Two sequences came first, the target and then the binder that started the work.

The target, a DUF3168 domain-containing protein from Peptoniphilaceae: MINFKPEIVKILKKVNNNVVESFPNNWSKFPILVYEEENNTPYTIAIEGECLTLLRYRIEIYSNSSTSEIKGKIDELMTVRGFTRSMSLDSNDLQGRRHSVMRYEGVIDLKDNKIYRA

The starting binder, a 66-residue minibinder: MEVTFKLDGSSDPDEAFKIVQQLLRKYGYPLPIYLEVSGATEEQVDRLLELDDRIFEFRERLRKAQ

Modelled complex:
């Protein structure tokens, strides 16, 4: 089983240092970038034991202002890595706090360390 | 070909899922389907995330069955 979480953290920290797993635990500093691995399962077992692994990540943004610029930066970095976005959601109901959710999917080939469209 | 579903807080997730199922049955599991949601309330976020979960699971079932 590949451990891809450290690379997700590196990507997110290029956008903002306030990165946490699963849920925010400190609401005193914004923005907050949240990540959660939602899938890490074999996709195809190639000849000679090579593995393709299906990865799915949920990334959330909490901010006191618009999340649009942060979303764009994250999407660029995730796309360059090879992920495809399956979902983008903006919530408009936090009274001066903005919340966005994005989901990314990709298949990592352990042989060449590249991510492909599922 | 790819398909983007633009949804908001008034959208019916069950109706959207039925349309997605029809598209995936017709064009196959590799058809890219993207959800773009705006205007949701925090109370609606979980239900819209569940729609995307159902799409992911249905697509995987189609892939594994071939």
């Amino acid at each position: 089983m590949i451990n891809f979480k450290p690379e997700i953290v590196k990507i997110l920290k290029k956008v903002n240092n306030n990165v946490v797993e699963s849920f925010p635990n400190n609401w005193s500093k914004f923005p907050i970038l949240v990540y959660e691995e939602e899938n890490n399962t074999p996709y195809t077992i190639a000849i000679e034991g090579e593995c393709l692994t299906l990865l799915r990540y949920r990334i959330e943004i909490y901010s006191n202002s618009s999340t649009s610029e942060i979303k764009g930066k994250i999407d660029e970095l995730m796309t360059v890595r090879g992920f495809t976005r399956s979902m983008s959601l903006d919530s408009n109901d936090l009274q001066g706090r903005r919340h966005s959710v994005m989901r990314y999917e990709g298949v990592i080939d352990l042989k060449d360390n590249k991510i492909y469209r599922a | 070909m790819e398909v983007t579903f633009k949804l908001d807080g008034s959208s019916d997730p069950d109706e959207a899922f039925k349309i997605v199922q029809q598209l995936l049955r017709k064009y196959g599991y590799p058809l890219p389907i993207y959800l773009e949601v705006s205007g949701a309330t925090e109370e609606q976020v979980d239900r819209l995330l569940e729609l995307d979960d159902r799409i992911f699971e249905f697509r995987e079932r189609l892939r594994k069955a071939q």

The site was a sheet face on the target. One target strand, Ser86 to Asn92, lay beside the binder's second strand, where binder Leu35 and Val37 paired with it backbone to backbone. The binder's second helix crossed the neighboring target strands, which offered a greasy patch (Met87, Leu89, Leu54), two arginines (Arg56, Arg103) and an acid (Glu105). Binder Asp52 and Asp53 met those arginines, Phe56 covered Leu54, and Arg63 reached Tyr43.

Structures and outcomes alike were computed, not measured: each variant was judged by how well a structure prediction model rated its interface. Changes came in groups, so each verdict belonged to a group. A favored group became the new baseline; otherwise the baseline stayed put.

Trial 1 combined p.Leu35Asn, p.Leu48Ile and p.Asp52Gly, and the calculation strongly disfavored them. In the baseline, Leu35 packed on target Met87, Leu48 on target Leu89, and Asp52 formed salt bridges with target Arg56 and Arg103. The model could not place the variant with confidence, so no new contacts could be read. Glycine has no side chain to answer the arginines, which may have contributed.

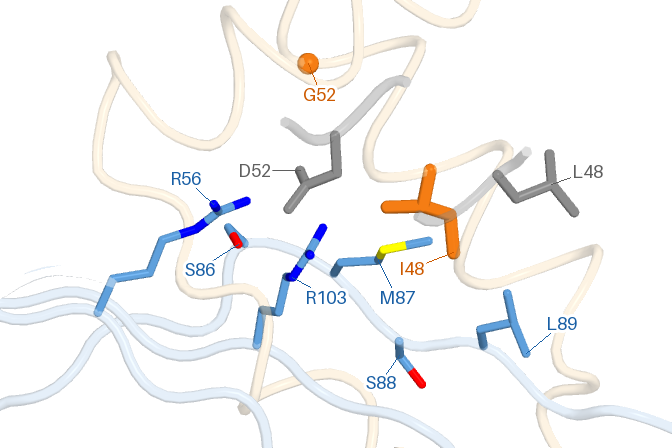
Binder changes p.Asp52Gly and p.Leu48Ile (old side chains gray, new ones orange) laid onto the earlier pose, with target residues including Arg56, Met87, Leu89 and Arg103 in blue. These views use one predicted model apiece and draw its polar contacts as dashes; a bond that most other predictions lack is treated as absent in the text.

In trial 2 the changes were p.Gly39Asn, p.Leu48Phe and p.Leu49Glu. This group, too, was strongly disfavored by the calculation. Gly39 had made only slight contact with target Asp90, while Leu49 had packed on target Met87 and Arg103. Again the binder had no reliable placement. A likely problem was the charge that glutamate brought to an oily spot beside Met87.

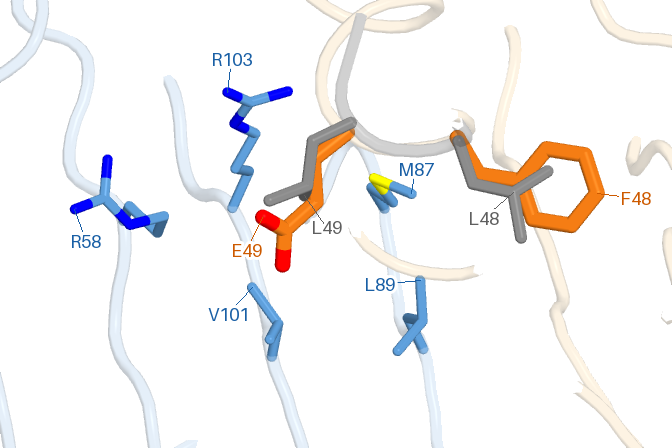
Binder changes p.Leu49Glu and p.Leu48Phe laid onto the earlier pose, near target Met87, Leu89 and Arg103.

Trial 3 brought p.Pro32Leu, p.Gly39Phe and p.Leu48Thr, a set the calculation strongly disfavored. Here the contacts were readable. Leu32 packed on target Arg117, and Phe39 still only brushed Asp90. Thr48 lost the firm packing on target Leu89, and helix contacts with target His99, Asn39 and Leu54 went as well. Threonine is smaller and more polar than leucine, which probably suited that greasy patch less.

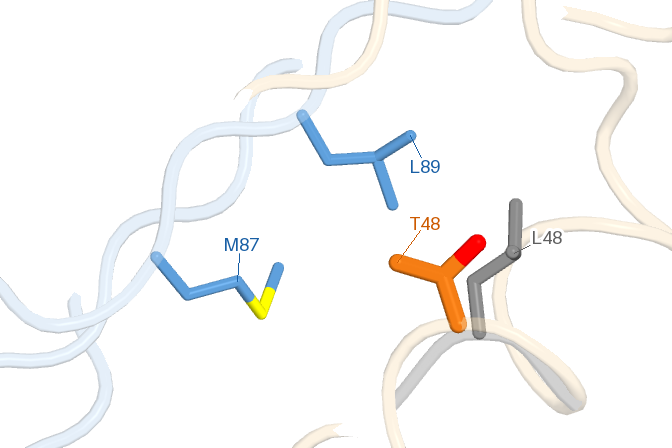
Binder change p.Leu48Thr beside target Met87 and Leu89.

For trial 4, p.Gly39Leu, p.Leu48Met and p.Phe56Lys went in together; strongly disfavored was the calculation's answer. Phe56 had packed on target Asn39, Leu54, Arg56 and Glu105. No trustworthy pose came back, but swapping an aromatic ring for a positive charge near target Arg56 was a plausible source of trouble.

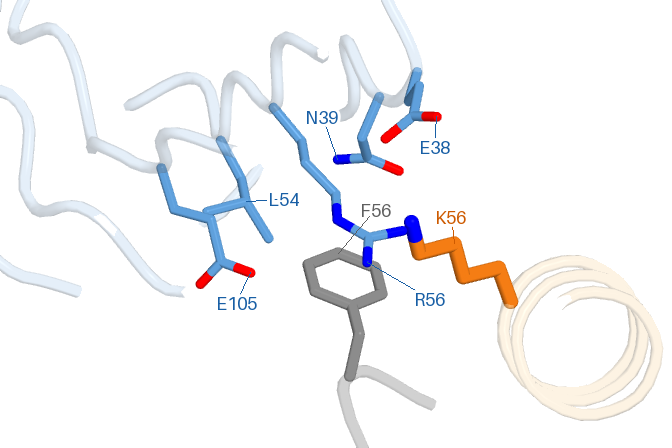
Binder change p.Phe56Lys laid onto the earlier pose, with target Asn39, Leu54, Arg56 and Glu105.

Trial 5 tested p.Lys18Glu, p.Glu36Gln and p.Val45Thr. The calculation strongly disfavored the group, and the contacts did not explain why. Lys18 had no steady contact with the target, Glu36 only grazed Arg85 and Ser88, and Val45 packed on target Leu89. The variant's own pose was too uncertain to read.

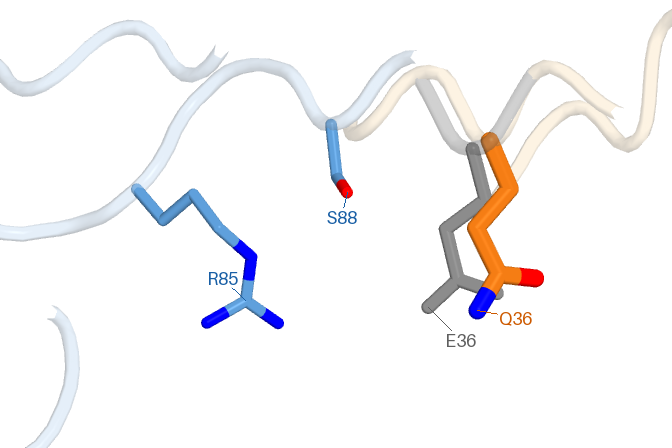
Binder change p.Glu36Gln laid onto the earlier pose, near target Arg85 and Ser88.

Trial 6 paired p.Tyr34Asp with p.Gly39Asn and p.Val45Thr, and was strongly disfavored by the calculation. Tyr34 had packed on target Thr84 and Arg85 and hydrogen-bonded to Arg117. With no dependable pose, its replacement's contacts were unknown; aspartate is much smaller and has no ring, so that packing may have been hard to replace.

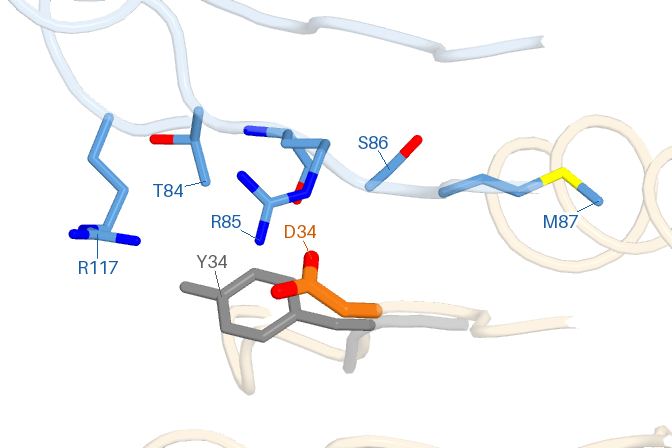
Binder change p.Tyr34Asp laid onto the earlier pose, with target Thr84, Arg85 and Arg117.

Trial 7 kept p.Gly39Asn and p.Val45Thr but joined them to p.Asp52His, with Tyr34 left alone. This group was favored by the calculation and became the baseline. Asn39 now paired through its backbone with target Asp90, as did neighboring Ala40, and Thr45 still packed on Leu89. His52 gave up the salt bridges to target Arg56 and Arg103, yet it hydrogen-bonded to Ser86 and Arg103 and packed on both and on Met87. Asp52 had also sat near target Glu105, a like charge, so removing that repulsion may have helped.

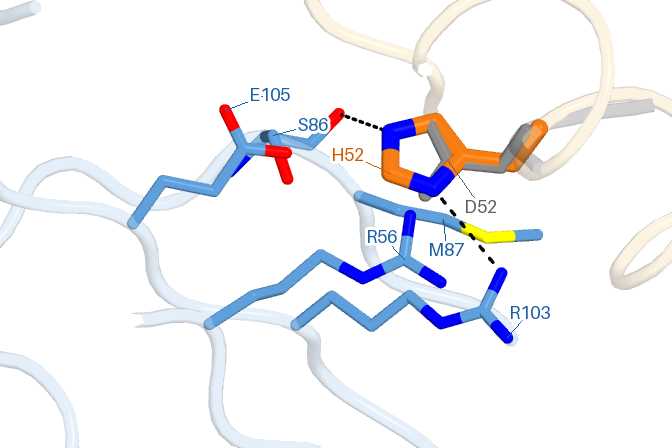
Binder change p.Asp52His among target Arg56, Ser86, Met87, Arg103 and Glu105.

Trial 8 added p.Tyr34Glu, p.Glu36Gln and p.Leu48Met to that baseline. The calculation favored them, and the baseline moved again. Tyr34 had by then kept only its packing on target Thr84. Glu34 instead formed a salt bridge with target Arg85, packed on Arg85 and Ser86, and hydrogen-bonded to Ser88. Met48 held the packing on target Leu89, while Gln36 still made only light contact. Opposite charges meeting at Arg85 offered a reasonable explanation, though the group was not split.

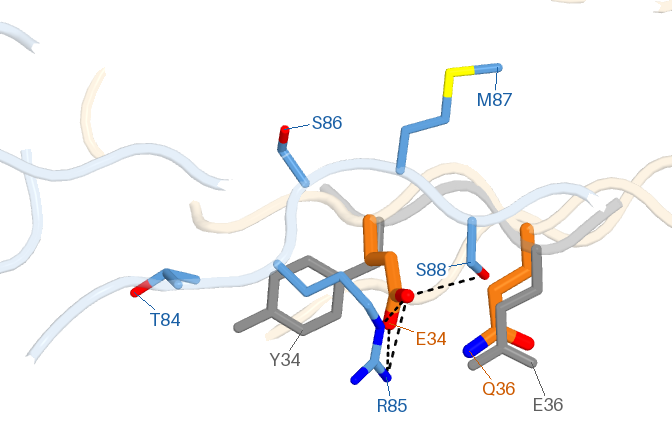
Binder changes p.Tyr34Glu and p.Glu36Gln near target Thr84, Arg85, Ser86 and Ser88.

In trial 9, p.Ala40Ile, p.Glu42Leu and p.Asp53Glu were disfavored by the calculation, though less severely than many earlier groups. Glu42 had hydrogen-bonded to target Ser91 and His99; Leu42 kept the packing on His99 and gained backbone pairing with Asn92, but lost those bonds. Glu53 kept its salt bridge with target Arg56 but not the one with Arg103. Leucine's lack of polar groups probably cost something at position 42.

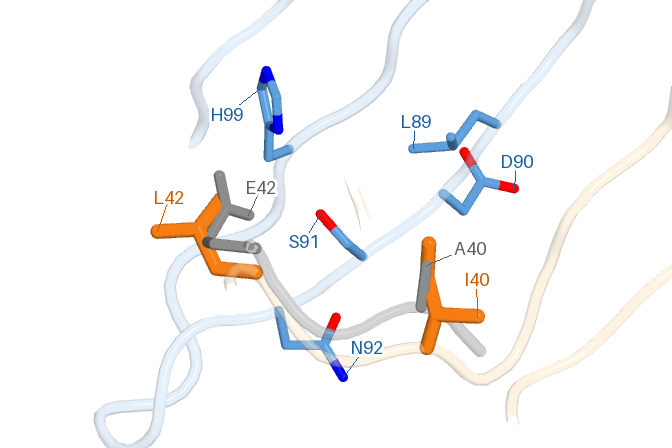
Binder changes p.Ala40Ile and p.Glu42Leu beside target Leu89, Ser91, Asn92 and His99.

Next, trial 10: p.Pro32Arg, p.Glu34Met and p.Phe56Tyr, strongly disfavored by the calculation. Pro32 had packed on target Arg117, and Glu34 had held its salt bridge with Arg85. The model gave no clear placement, but uncharged methionine could not have kept that salt bridge, a likely loss.

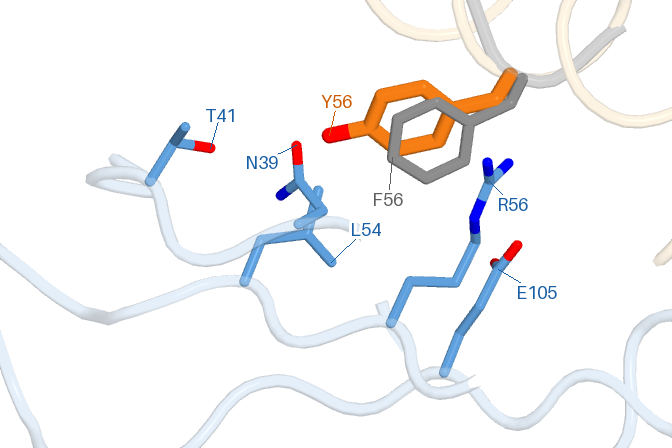
Binder change p.Phe56Tyr laid onto the earlier pose, with target Asn39, Leu54, Arg56 and Glu105.

Trial 11 put p.Gln36His, p.Glu42Gln and p.Leu49Phe into the baseline, and the calculation strongly disfavored the result. Leu49 had packed on target Met87 and Arg103, with its backbone hydrogen-bonded to Arg103. Confidence in the pose was lost. Phenylalanine is bulkier than leucine and may have crowded that spot.

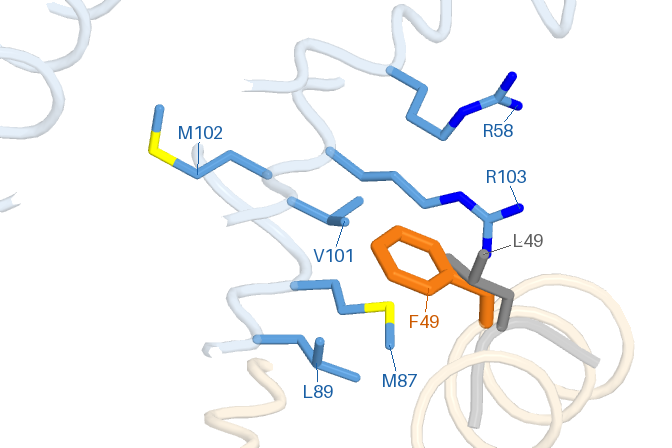
Binder change p.Leu49Phe laid onto the earlier pose, near target Met87 and Arg103.

Trial 12 restored three starting residues through p.Glu34Tyr, p.Gln36Glu and p.His52Asp; the calculation strongly disfavored the return. Tyr34 packed on target Arg85 but had no salt bridge with it. Asp52 regained its salt bridges with target Arg56 and Arg103, and with them its closeness to Glu105. More salt bridges at position 52 evidently did not rescue the group, perhaps partly because of that like charge.

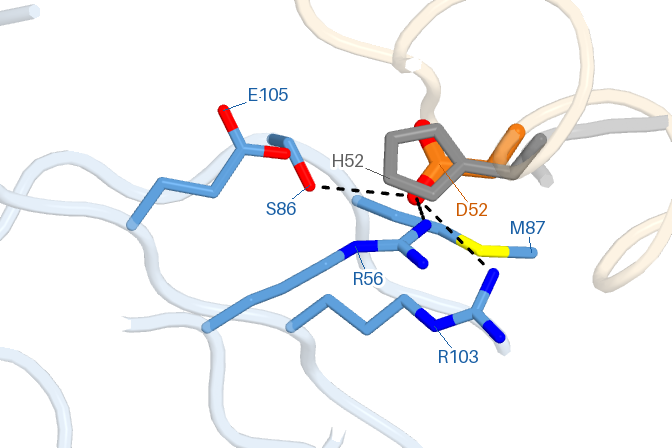
Binder change p.His52Asp among target Arg56, Ser86, Arg103 and Glu105.

Trial 13 tried p.Pro30Arg, p.Leu35Asp and p.Leu49Ile, which the calculation strongly disfavored. Pro30 had no steady target contact; Leu35 and Leu49 both packed on target Met87. The new arrangement could not be trusted, but a charged aspartate was probably a poor neighbor for that greasy side chain.

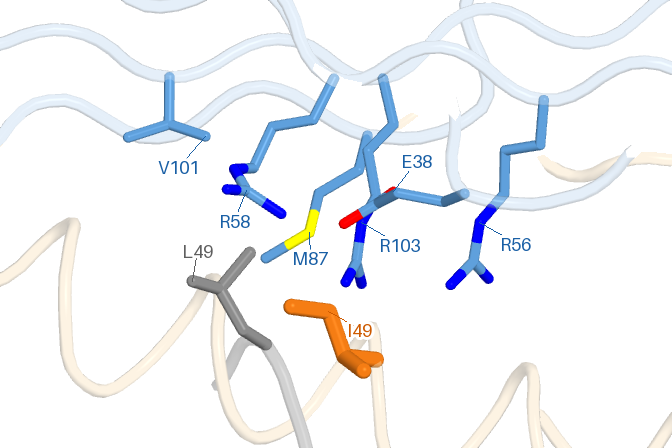
Binder change p.Leu49Ile laid onto the earlier pose, with target Arg56, Met87 and Arg103.

With trial 14 came p.Val37Trp, p.Phe56Arg and p.Arg63Tyr, and strong disfavor from the calculation. Trp37 kept Val37's contacts. Arg56 of the binder found a salt bridge with target Glu38 but crowded target Arg56 and Arg103, and Tyr63 shifted from target Tyr43 to Ile45. Repulsion among the arginines was a likely cost.

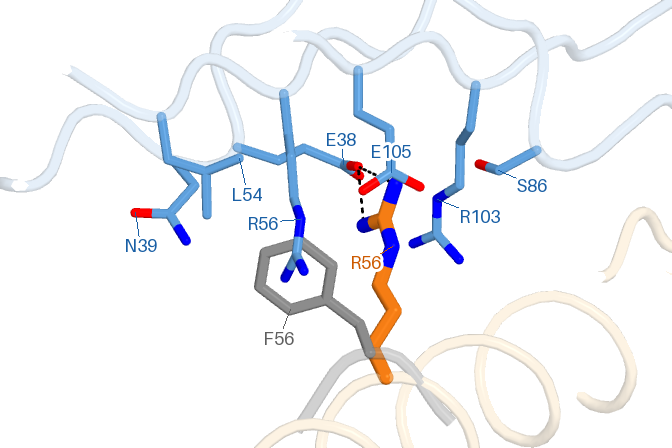
Binder change p.Phe56Arg near target Glu38, Leu54, Arg56 and Arg103.

Trial 15 made p.Glu42Val, p.Phe56Asp and p.Arg63Phe, disfavored by the calculation but not drastically. Val42 and Phe63 had no steady contact with the target. Asp56 formed a salt bridge with target Arg56, yet sat near Glu105 and no longer covered Leu54. One charge pair probably did not repay the lost aromatic packing.

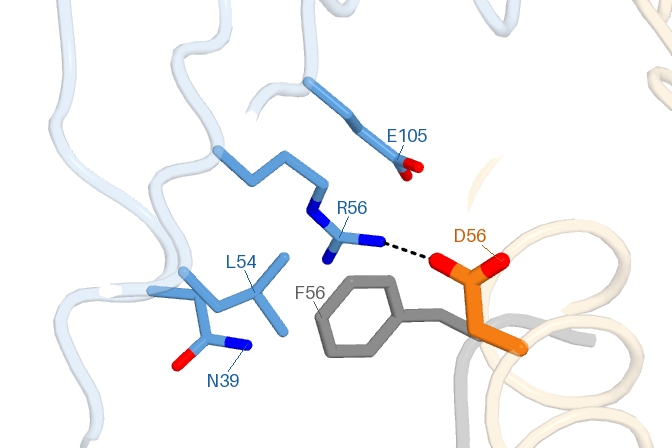
Binder change p.Phe56Asp beside target Asn39, Leu54, Arg56 and Glu105.

Trial 16 trimmed side chains with p.Ser38Ala, p.Ala40Gly and p.Glu60Gln, and the calculation strongly disfavored it. Ala38 touched target Asp90 as lightly as Ser38 had. Gly40 lost the packing on Leu89 and some of its backbone bonding, and Gln60 loosened its hold on target Leu54. Losing alanine's small greasy methyl group may have mattered.

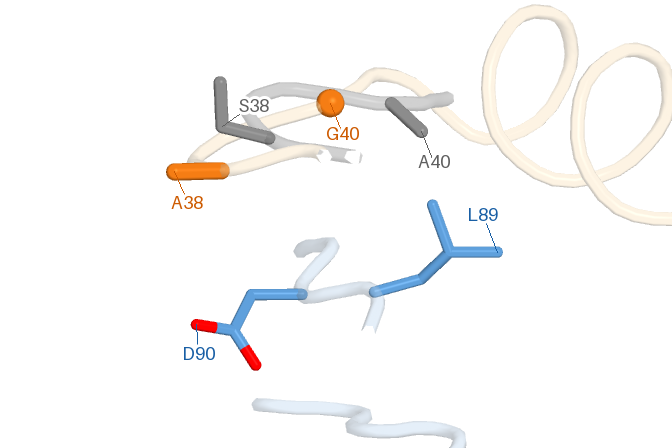
Binder changes p.Ala40Gly and p.Ser38Ala near target Leu89 and Asp90.

Trial 17 introduced p.Ala40Arg, p.Thr41Ile and p.Arg63Tyr, and was strongly disfavored by the calculation. Ala40 had packed on target Leu89 and bonded through its backbone to Asp90, Ser91 and Asn92. No confident arrangement emerged; arginine's size and charge were probably hard to fit in that tight turn.

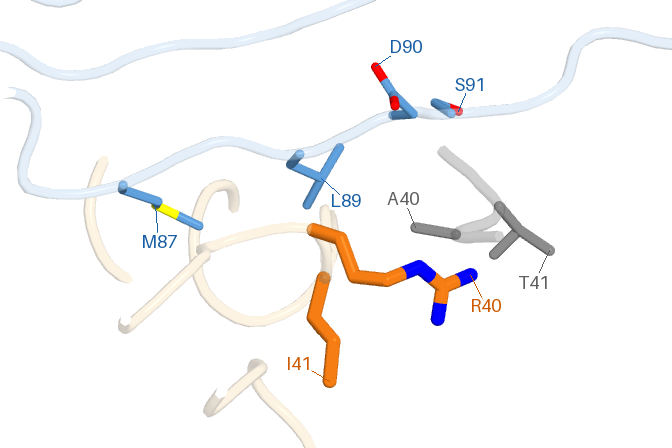
Binder changes p.Ala40Arg and p.Thr41Ile laid onto the earlier pose, near target Leu89, Asp90 and Ser91.

The overall best was therefore the trial 8 design, strongly favored over the start by the calculation. It carried Glu34, Gln36, Asn39, Thr45, Met48 and His52.

The best design: MEVTFKLDGSSDPDEAFKIVQQLLRKYGYPLPIELQVSNATEEQTDRMLELHDRIFEFRERLRKAQ

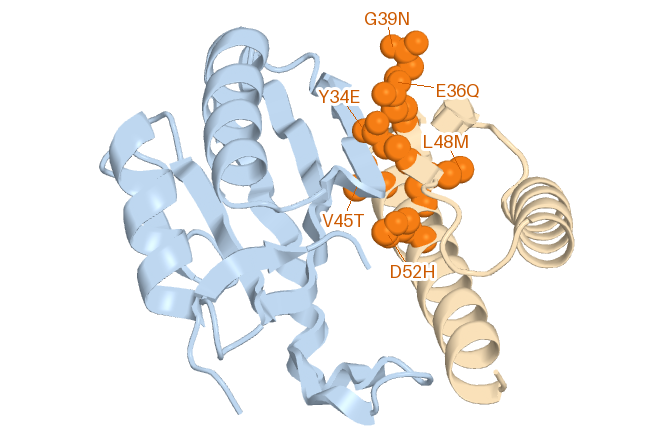
The whole final complex, target pale blue and binder pale orange, with the side chains that differ from the start as orange spheres.

What did this target want from a binder? The predictions favored a strand that paired with target Ser86 to Asp90, with greasy Leu35 and Val37 facing Met87 and Leu89. At position 34, glutamate suited target Arg85; groups carrying aspartate, methionine or the original tyrosine there fared worse. At position 52, histidine sat in the best design, while groups with glycine or a return to aspartate lost.

Along the helix, the predictions favored leucine at 49 and phenylalanine at 56, where every group with a replacement was disfavored, whether the newcomer was charged or not. Position 48 wanted a greasy side chain, and methionine served in the best design, although it had also appeared in a losing group. Glu42, Asp53, Glu60 and Arg63 were best left as they were, as was small Ala40 in the turn.

The things to avoid were charges against Met87 and Leu54, extra positive charge near target Arg56 and Arg103, and acids crowding Glu105. Some doubt remained throughout. Asn39, Thr45 and Gln36 each appeared in both winning and losing groups, so their worth depended on their companions, and no change was ever tested alone.